# Mutating a nanobody against an Hpt domain

Our target is an Hpt domain-containing protein from a Halieaceae bacterium. The site we are looking at is mostly helical, with greasy leucines and methionines lying beside polar and charged residues.

Here is the target: MPLVRAELLGRLKSMQTTPLPIDFAALTELMGGNHDGVCSLLEMFVSELLADLTASTIAIEANDRTTLQQIAHRLKGTSANLTALMLSATASELEQSCKEADDPQLLASHQKMIEQGTRLREAIAHWLDSASPTNESETDLSS

And here is our starting binder, a nanobody of 113 residues: DVQLVESGGGLVQPGGSLRLSCAASESDFSIYFMAWYRQGPGEQRELVAVIASRGSTVYADSVKGRFTISRDNAKNMVYLLMSNLRPEDTAVYYCNRLRGSPWGQGTQVTVSS

In silico complex, binder last:
């Protein structure tokens, strides 16, 4: 029992080398088990996320720290709201960098947020595709 | 820290309309997704509508086309306009942030002929 249990726990931990950037089970529980509701919520979140990530890139390219700070503040709150805590943490870092950091540190903080945003969007897209048994990978041809 | 006060409920006949209001004390109200939930007798609390920080909306299938969620970020208010009400809409209605806690007292909506 001790040796086998320890080895099993080690293998389970190594299988989790990349933690998910959002807690789908927690959102499902929040929605009372309403799977279709979770899908709709995630689609709405992805749309909001893409708009904000795009706007943040425009703002940093324009050297508009005020707008960038407002976007980072919103992403911090919205991401935490939807259990995307890694994105929320990088958005918080970017918000602080808008206030205090030099340009190289600001750019690095922005890039970290973009990376977490990309990971989050990819995880959501994969989850939504797995939840939709129709059309995506099927030969839905008239012929 | 967050206080939520729902109001606007009441007794209404089927086919009628009501407008629910939610006053929130959250200082950063505008950055949160806000939602209306409802809980019928002996039922689990269920999501009715969500409004994103930028204003996009999602509705439960049972209320699509009949209910409209909206927000006024300047006043820290969320609203639910309910039209063409049915007896199955009878419930206590609550507003909250998505994943929010604690809950307010709610406002009772009763649809009865």
């Amino acid at each position: 029992m001790p040796l086998v249990r320890a080895e099993l726990l080690g293998r389970l931990k190594s299988m989790q080398t990349t933690p998910l950037p959002i807690d789908f089970a927690a959102l499902t529980e929040l929605m009372g088990g309403n799977h279709d509701g979770v899908c709709s919520l995630l689609e709405m979140f992805v749309s909001e996320l893409l708009a904000d990530l795009t706007a943040s890139t425009i703002a940093i390219e324009a050297n508009d720290r005020t707008t960038l700070q407002q976007i980072a503040h919103r992403l911090k709150g919205t991401s935490a709201n939807l259990t995307a805590l890694m994105l929320s943490a990088t958005a918080s870092e970017l918000e602080q960098s808008c206030k205090e950091a030099d340009d190289p540190q600001l750019l690095a903080s922005h890039q970290k947020m973009i990376e977490q945003g990309t990971r989050l969007r990819e995880a959501i897209a994969h989850w939504l595709d797995s939840a939709s048994p129709t059309n995506e990978s099927e030969t839905d041809l008239s012929s | 820290d967050v206080q939520l006060v729902e109001s606007g409920g009441g007794l209404v006949q089927p086919g009628g309309s009501l407008r629910l209001s939610c006053a929130a004390s959250e200082s950063d109200f505008s950055i949160y997704f806000m939602a209306w939930y409802r809980q019928g007798p002996g039922e689990q609390r269920e999501l009715v509508a969500v409004i994103a920080s930028r204003g996009s909306t999602v509705y439960a299938d049972s209320v699509k086309g009949r209910f409209t969620i909206s927000r006024d970020n300047a006043k820290n208010m969320v609203y639910l306009l309910m039209s063409n009400l049915r007896p199955e809409d009878t419930a206590v209605y609550y507003c909250n942030r998505l994943r929010g806690s604690p809950w307010g007292q709610g406002t009772q909506v009763t649809v009865s002929s």

Numbering is sequential along each chain and follows no antibody scheme. Every structure and outcome we discuss is computed, and none is measured at the bench. Each round mutates the parent sequence, the best design so far, and only a predicted improvement replaces it.

## Round 1: L98R

We begin in CDR3, where the binder's L98 rests against the target's L30, L41 and L82 and makes a backbone hydrogen bond to N81. When L98R enters the parent sequence, predicted binding declines sharply. The model cannot place the binder with confidence, so we have no new contacts to read. Burying a charge among leucines is probably costly.

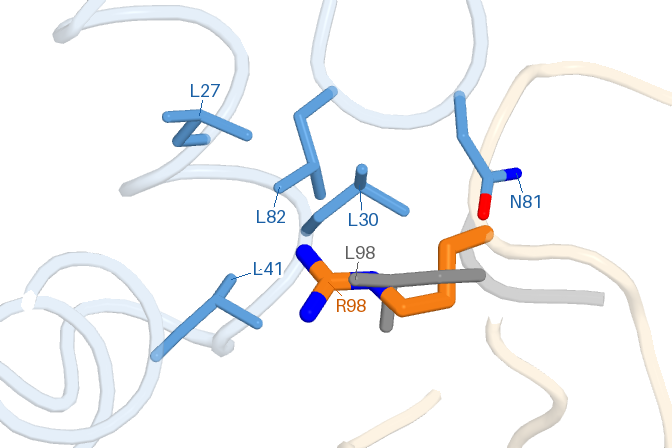
L98R near target L30, L41, N81 and L82, with the old side chain gray, the new one orange and target residues blue. Here and below, any dashes link polar atoms that lie close in one sampled model; the text follows the consensus of the predictions, so the two can differ.

## Round 2: I31Q

In CDR1, I31 touches the target's H73 and R74, and a backbone hydrogen bond links it to T78. If we introduce I31Q, binding is expected to stay about the same. The glutamine hydrogen-bonds to H73, meets G77 and pairs backbone to backbone with T78. Polar contact may simply make up for lost packing.

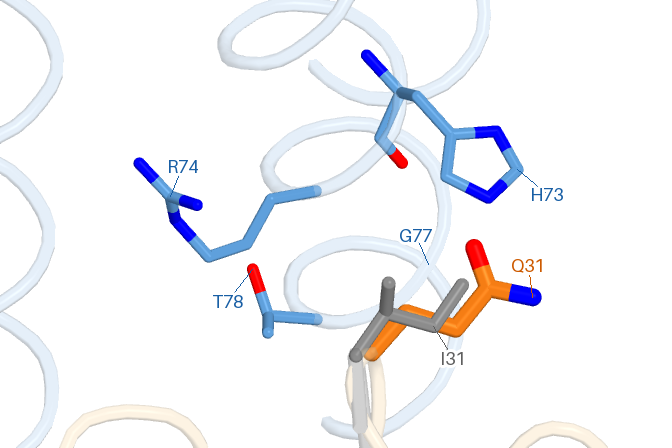
I31Q beside target H73, R74, G77 and T78.

## Round 3: Y32H and R97L

Y32, in CDR1, grazes the target's G77 and N81, while R97, in CDR3, grazes N81. In our screen, Y32H with R97L is predicted to leave binding essentially unchanged. The histidine has no lasting contact, and the leucine stays marginal. The binder's Y37 replaces its R99 against target L30. Both mutations seem too peripheral to matter much.

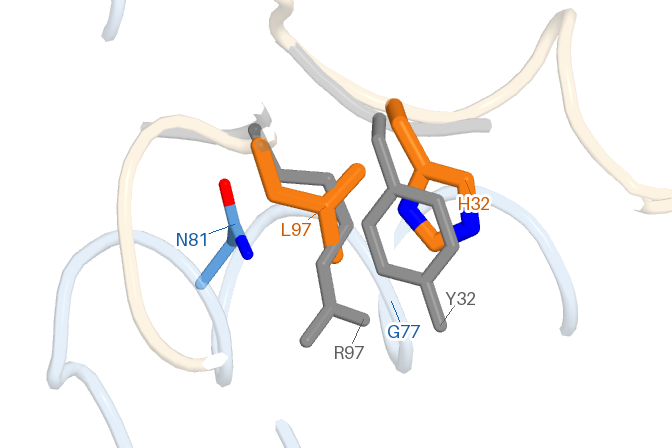
Y32H and R97L with target G77 and N81.

## Round 4: L98H

Now we put histidine in place of the leucine that meets the target's L30, L41 and L82. L98H is predicted to be strongly unfavorable for binding. The histidine touches only N81, which suggests that a polar ring is a poor partner for those leucines.

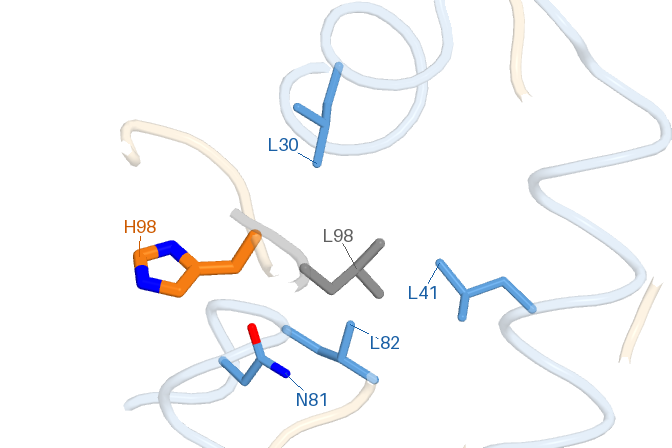
L98H with target L30, L41, N81 and L82.

## Round 5: I31V and A52S

I31 lies against the target's H73 and R74, and A52, in CDR2, against M44 and E48. When I31V and A52S go in together, predicted binding improves, and we carry both forward.

The valine sits on R74 and G77, keeping the backbone hydrogen bond to T78. The serine retains M44 and hydrogen-bonds to E48, while the binder's R54 loses its backbone bond to that glutamate. A small hydroxyl plausibly suits a carboxylate, but we cannot divide the credit between the mutations.

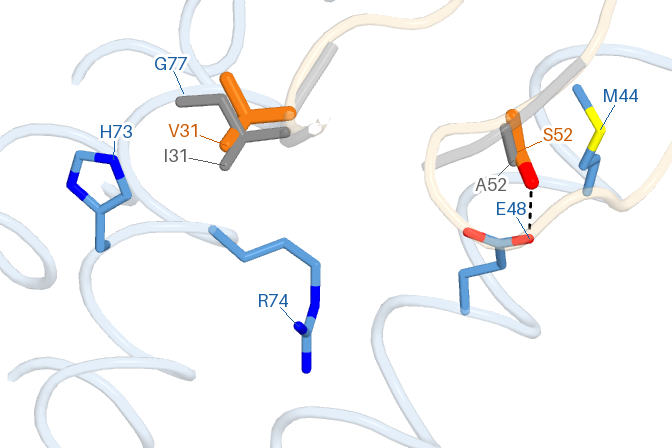
I31V and A52S among target M44, E48, H73, R74 and G77.

## Round 6: S56G

Further along CDR2, S56 touches the target's M44 and hydrogen-bonds to E48. If we introduce S56G, binding is expected to improve, so this becomes the parent sequence. Yet glycine only brushes those residues, and the binder's V50 loses M44. The contacts do not explain the gain; perhaps glycine lets the loop turn more comfortably.

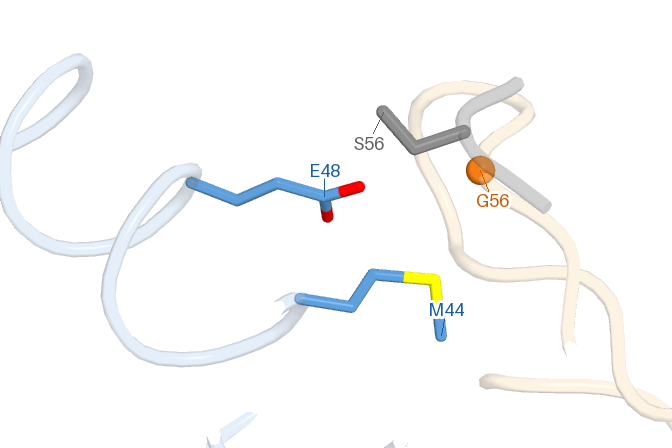
S56G next to target M44 and E48.

## Round 7: G56D and V58A

G56 skims the target's M44 and E48, and nearby V58 rests on S40 and M44. Our screen predicts that G56D with V58A greatly weakens binding. The aspartate grazes M44, the alanine hardly reaches its partners, and the binder's L98 loses target L30. Repulsion from E48, lost packing or both could be responsible.

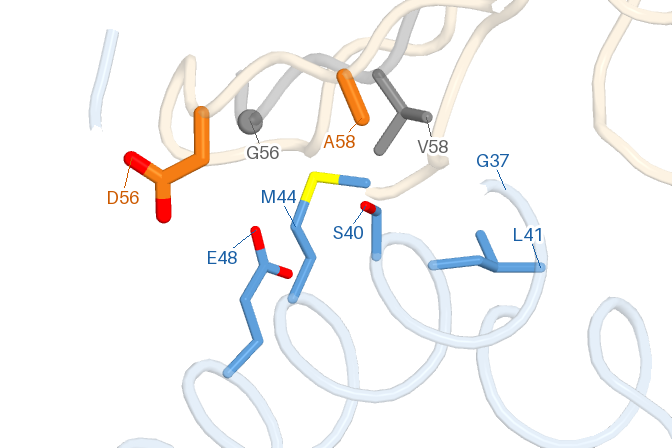
G56D and V58A with target S40, L41, M44 and E48.

## Round 8: L98I

Next, L98, nestled against the target's L30, L41 and L82, becomes its isomer. L98I is predicted to be roughly neutral for binding. Isoleucine keeps only L82, but the binder's Y37 hydrogen-bonds to the backbone of target L30, and its R99 engages N81. Similar hydrophobic bulk, helped by these neighbors, appears sufficient. The parent sequence keeps leucine.

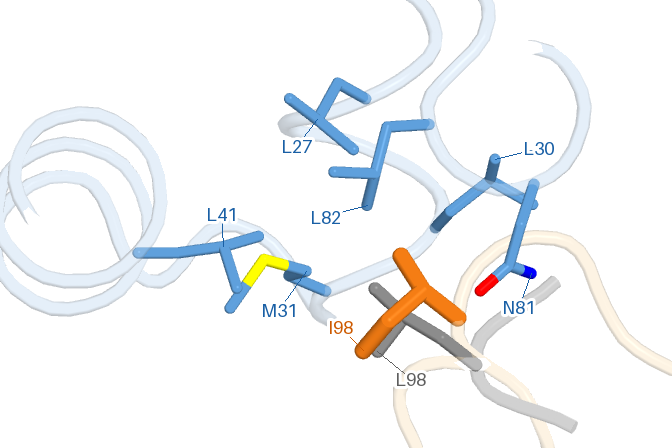
L98I with target L30, L41, N81 and L82.

## Round 9: V50Y and R97K

V50, in CDR2, just reaches the target's L41, as R97 does N81. When V50Y and R97K are introduced, predicted binding holds steady. The tyrosine leans on L41 and hydrogen-bonds to its backbone, while the lysine remains peripheral. However, the binder's V58 loses target S40 and its L98 loses L82, so gains and losses may cancel.

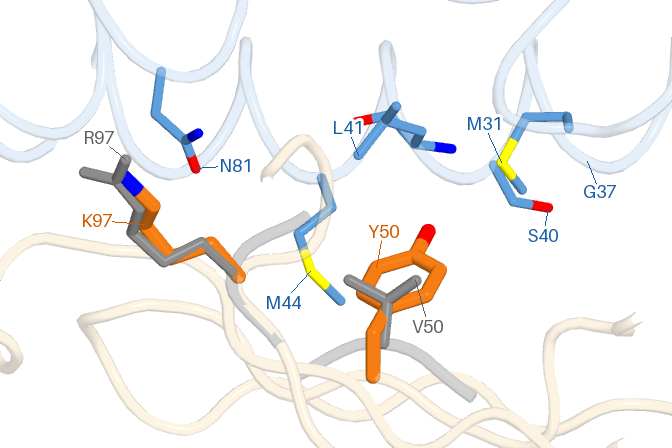
V50Y and R97K near target S40, L41, M44 and N81.

## Round 10: F33I

F33, in CDR1, spreads across the target's L41, M44, F45, T78 and L82, with a backbone hydrogen bond to N81. If we make F33I, binding is expected to weaken. Isoleucine keeps that bond but touches only N81 and L82, and the binder's L98 loses target L30 and L82. This broad patch seems to need the ring's reach as well as its greasiness.

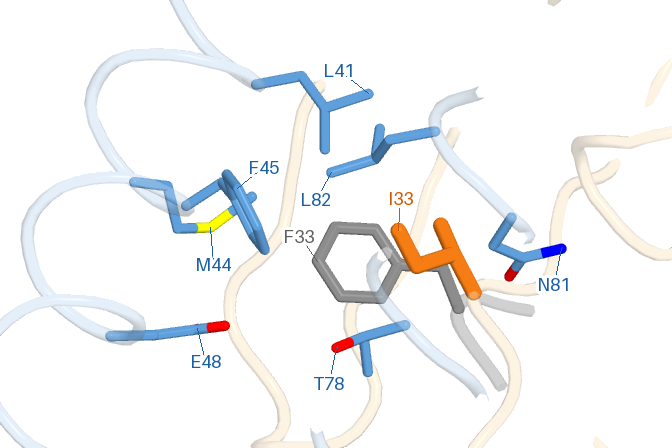
F33I with target L41, M44, F45, T78, N81 and L82.

## Round 11: D28Y and L98E

D28, in CDR1, hydrogen-bonds to the target's H73, and L98 covers L30, L41 and L82. In our screen, D28Y with L98E is predicted to weaken binding severely. The tyrosine rests on H73 without the hydrogen bond, and the glutamate merely grazes N81. Earlier rounds make us suspect the charge at 98, although this pair cannot isolate it.

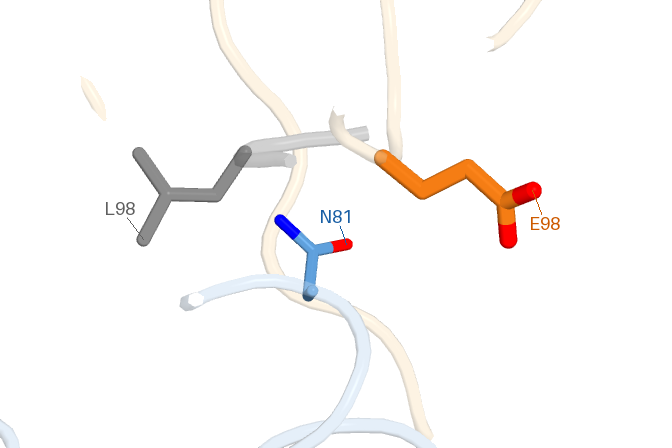
L98E near target N81, with the old binder laid onto the new pose.

## Round 12: L98G

What happens if we remove the side chain facing the target's L30, L41 and L82 altogether? L98G is predicted to be unfavorable for binding. Glycine makes no lasting contact, and the binder's F33 also loses target L41, M44 and T78. The leucine may therefore help seat the phenylalanine.

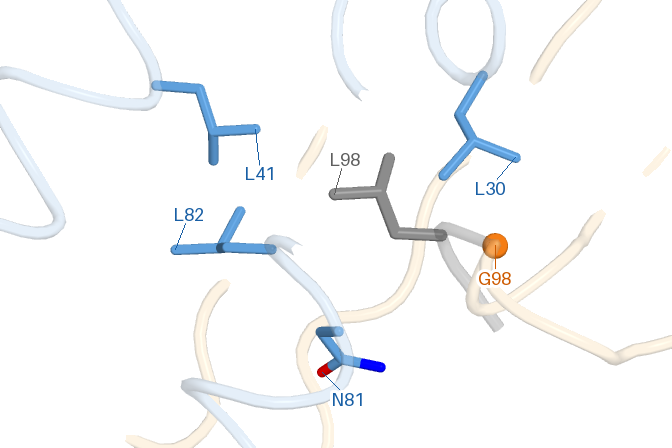
L98G with target L30, L41, N81 and L82.

## Round 13: Y32W

In the current parent sequence, Y32 rests against the target's N81. When Y32W is introduced, predicted binding hardly moves. Tryptophan only skims G77 and N81, so the larger ring apparently finds little extra surface to cover.

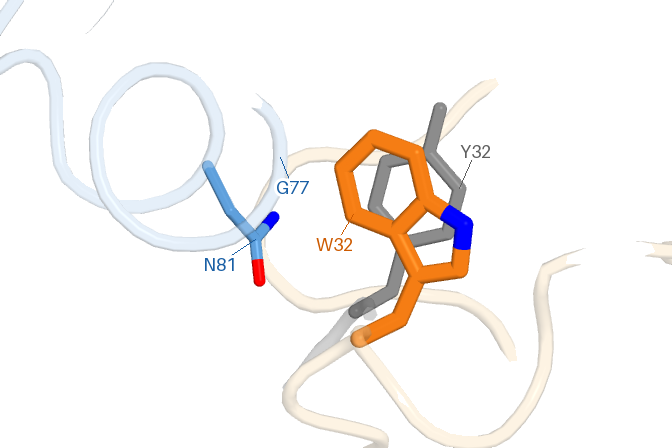
Y32W beside target G77 and N81.

## Round 14: S53N and R54Y

In CDR2, S53 brushes the target's E48, R74 and T78. R54 touches E48 and forms a salt bridge with target D52, but sits near the like charge of R74. If we introduce S53N and R54Y, binding is expected to stay about the same.

The pose, however, shifts. The asparagine hydrogen-bonds to T78. The tyrosine covers L41, M44, F45, E48 and T78 and bonds to the L41 backbone, while the binder's F33 leaves L41 and M44. One aromatic ring seems to stand in for another.

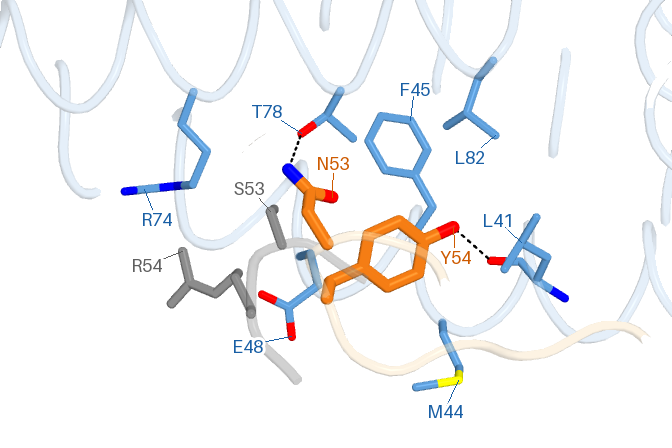
S53N and R54Y with target L41, M44, F45, E48, R74 and T78.

## Round 15: L98S

Here serine replaces the leucine lying against the target's L30, L41 and L82. Our screen predicts that L98S weakens binding drastically. Serine touches only N81, and is probably too short and polar for this patch. The contacts do not tell us why the drop is larger than with glycine.

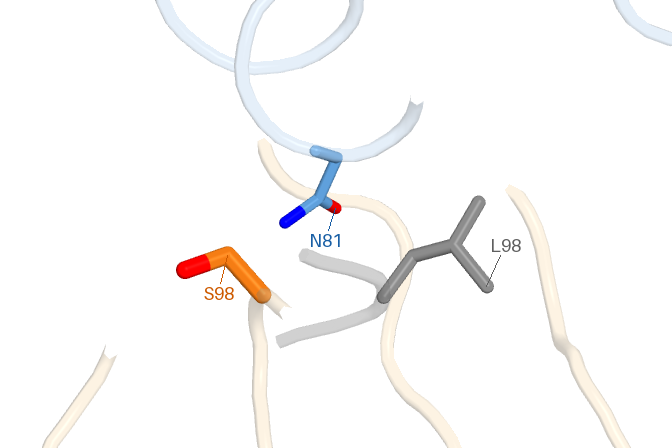
L98S near target N81, with the old binder laid onto the new pose.

## Round 16: S53T

We return to S53, in light contact with the target's E48, R74 and T78. S53T is predicted to be favorable for binding, and it joins the parent sequence. Threonine hydrogen-bonds to E48, and the binder's V31 gains a backbone-to-backbone bond with target T78. The added methyl group may hold the hydroxyl facing the glutamate.

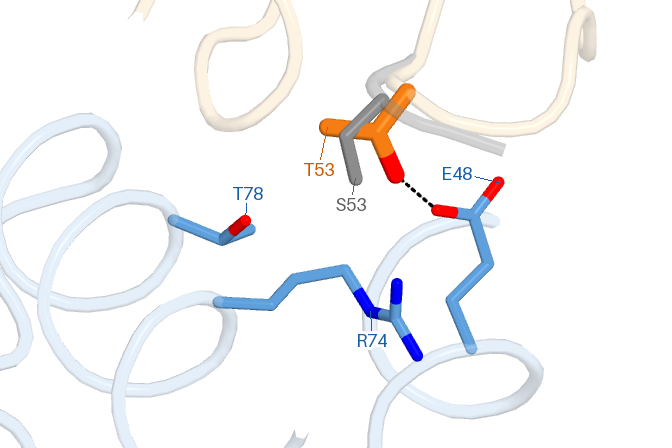
S53T with target E48, R74 and T78.

## Round 17: S52Y and R99H

The binder's S52 touches target M44 and hydrogen-bonds to E48, while R99, in CDR3, lies against L30 and T83. When S52Y and R99H are introduced, predicted binding falls steeply. No reliable arrangement of the complex emerges. Tyrosine may be too large for the serine's space, but the histidine could also contribute.

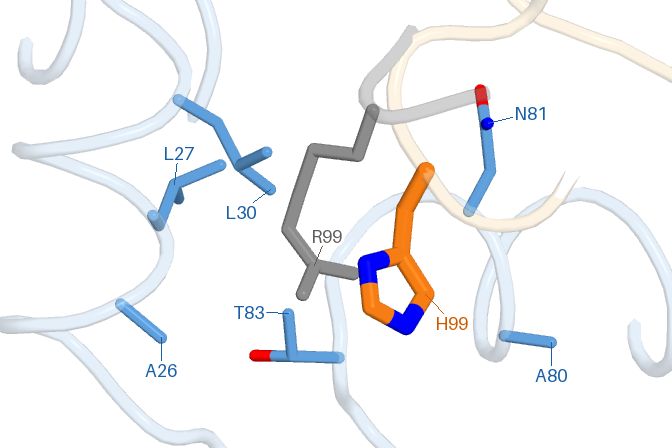
R99H with target L30, N81 and T83.

## Round 18: F33D

Consider again F33, which spans the target's L41, M44, F45, T78 and L82. If we introduce F33D, binding is expected to weaken greatly. Aspartate only grazes T78 and N81, and the binder's V31 loses its hydrogen bonds to target T78. A short, charged side chain presumably leaves the hydrophobic patch uncovered and unsettles the loop.

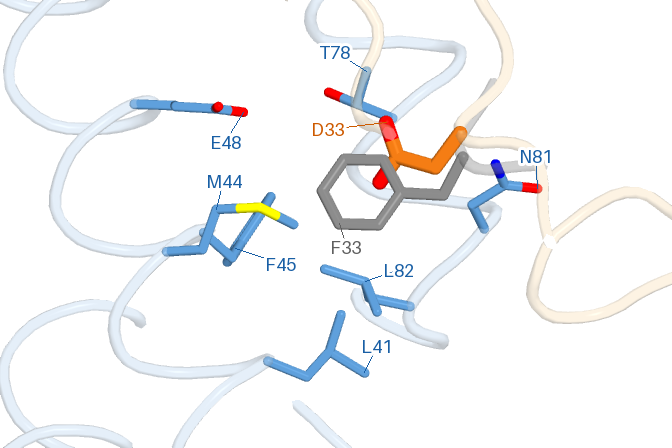
F33D with target L41, M44, F45, T78, N81 and L82.

## What this target asks of a binder

Our best design carries I31V, A52S, S53T and S56G. It is predicted to bind far better than the starting nanobody, and its interface is modelled with confidence.

Its sequence is: DVQLVESGGGLVQPGGSLRLSCAASESDFSVYFMAWYRQGPGEQRELVAVISTRGGTVYADSVKGRFTISRDNAKNMVYLLMSNLRPEDTAVYYCNRLRGSPWGQGTQVTVSS

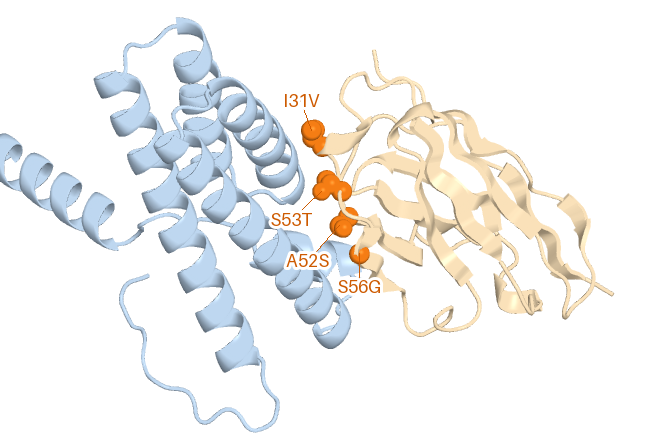
The final complex, with the target pale blue, the binder pale orange and side chains that differ from the start as orange spheres.

Above all, the predictions favor hydrophobic anchors. Binder position 33 does best with phenylalanine, spanning the target's L41, M44, F45, T78 and L82. Position 98 calls for leucine or isoleucine facing the target's leucine cluster. The binder's Y37, L47, V58 and R99 add packing around them, though none is tested alone.

Around the target's E48, the predictions favor small residues: serine at binder position 52 and threonine at 53, both hydrogen-bonding to it, and glycine at 56. Valine at 31 fits beside the target's R74 and G77, with the caveat that it arrives together with the serine. Binder positions 32 and 97 look tolerant, and the salt bridge from R54 appears replaceable when the pose shifts.

What should we avoid? The predictions argue against shrinking either anchor or making it polar or charged. More tentatively, since these mutations come in pairs, they discourage bulk at 52 combined with histidine at 99, and an acid at 56 combined with a smaller side chain at 58.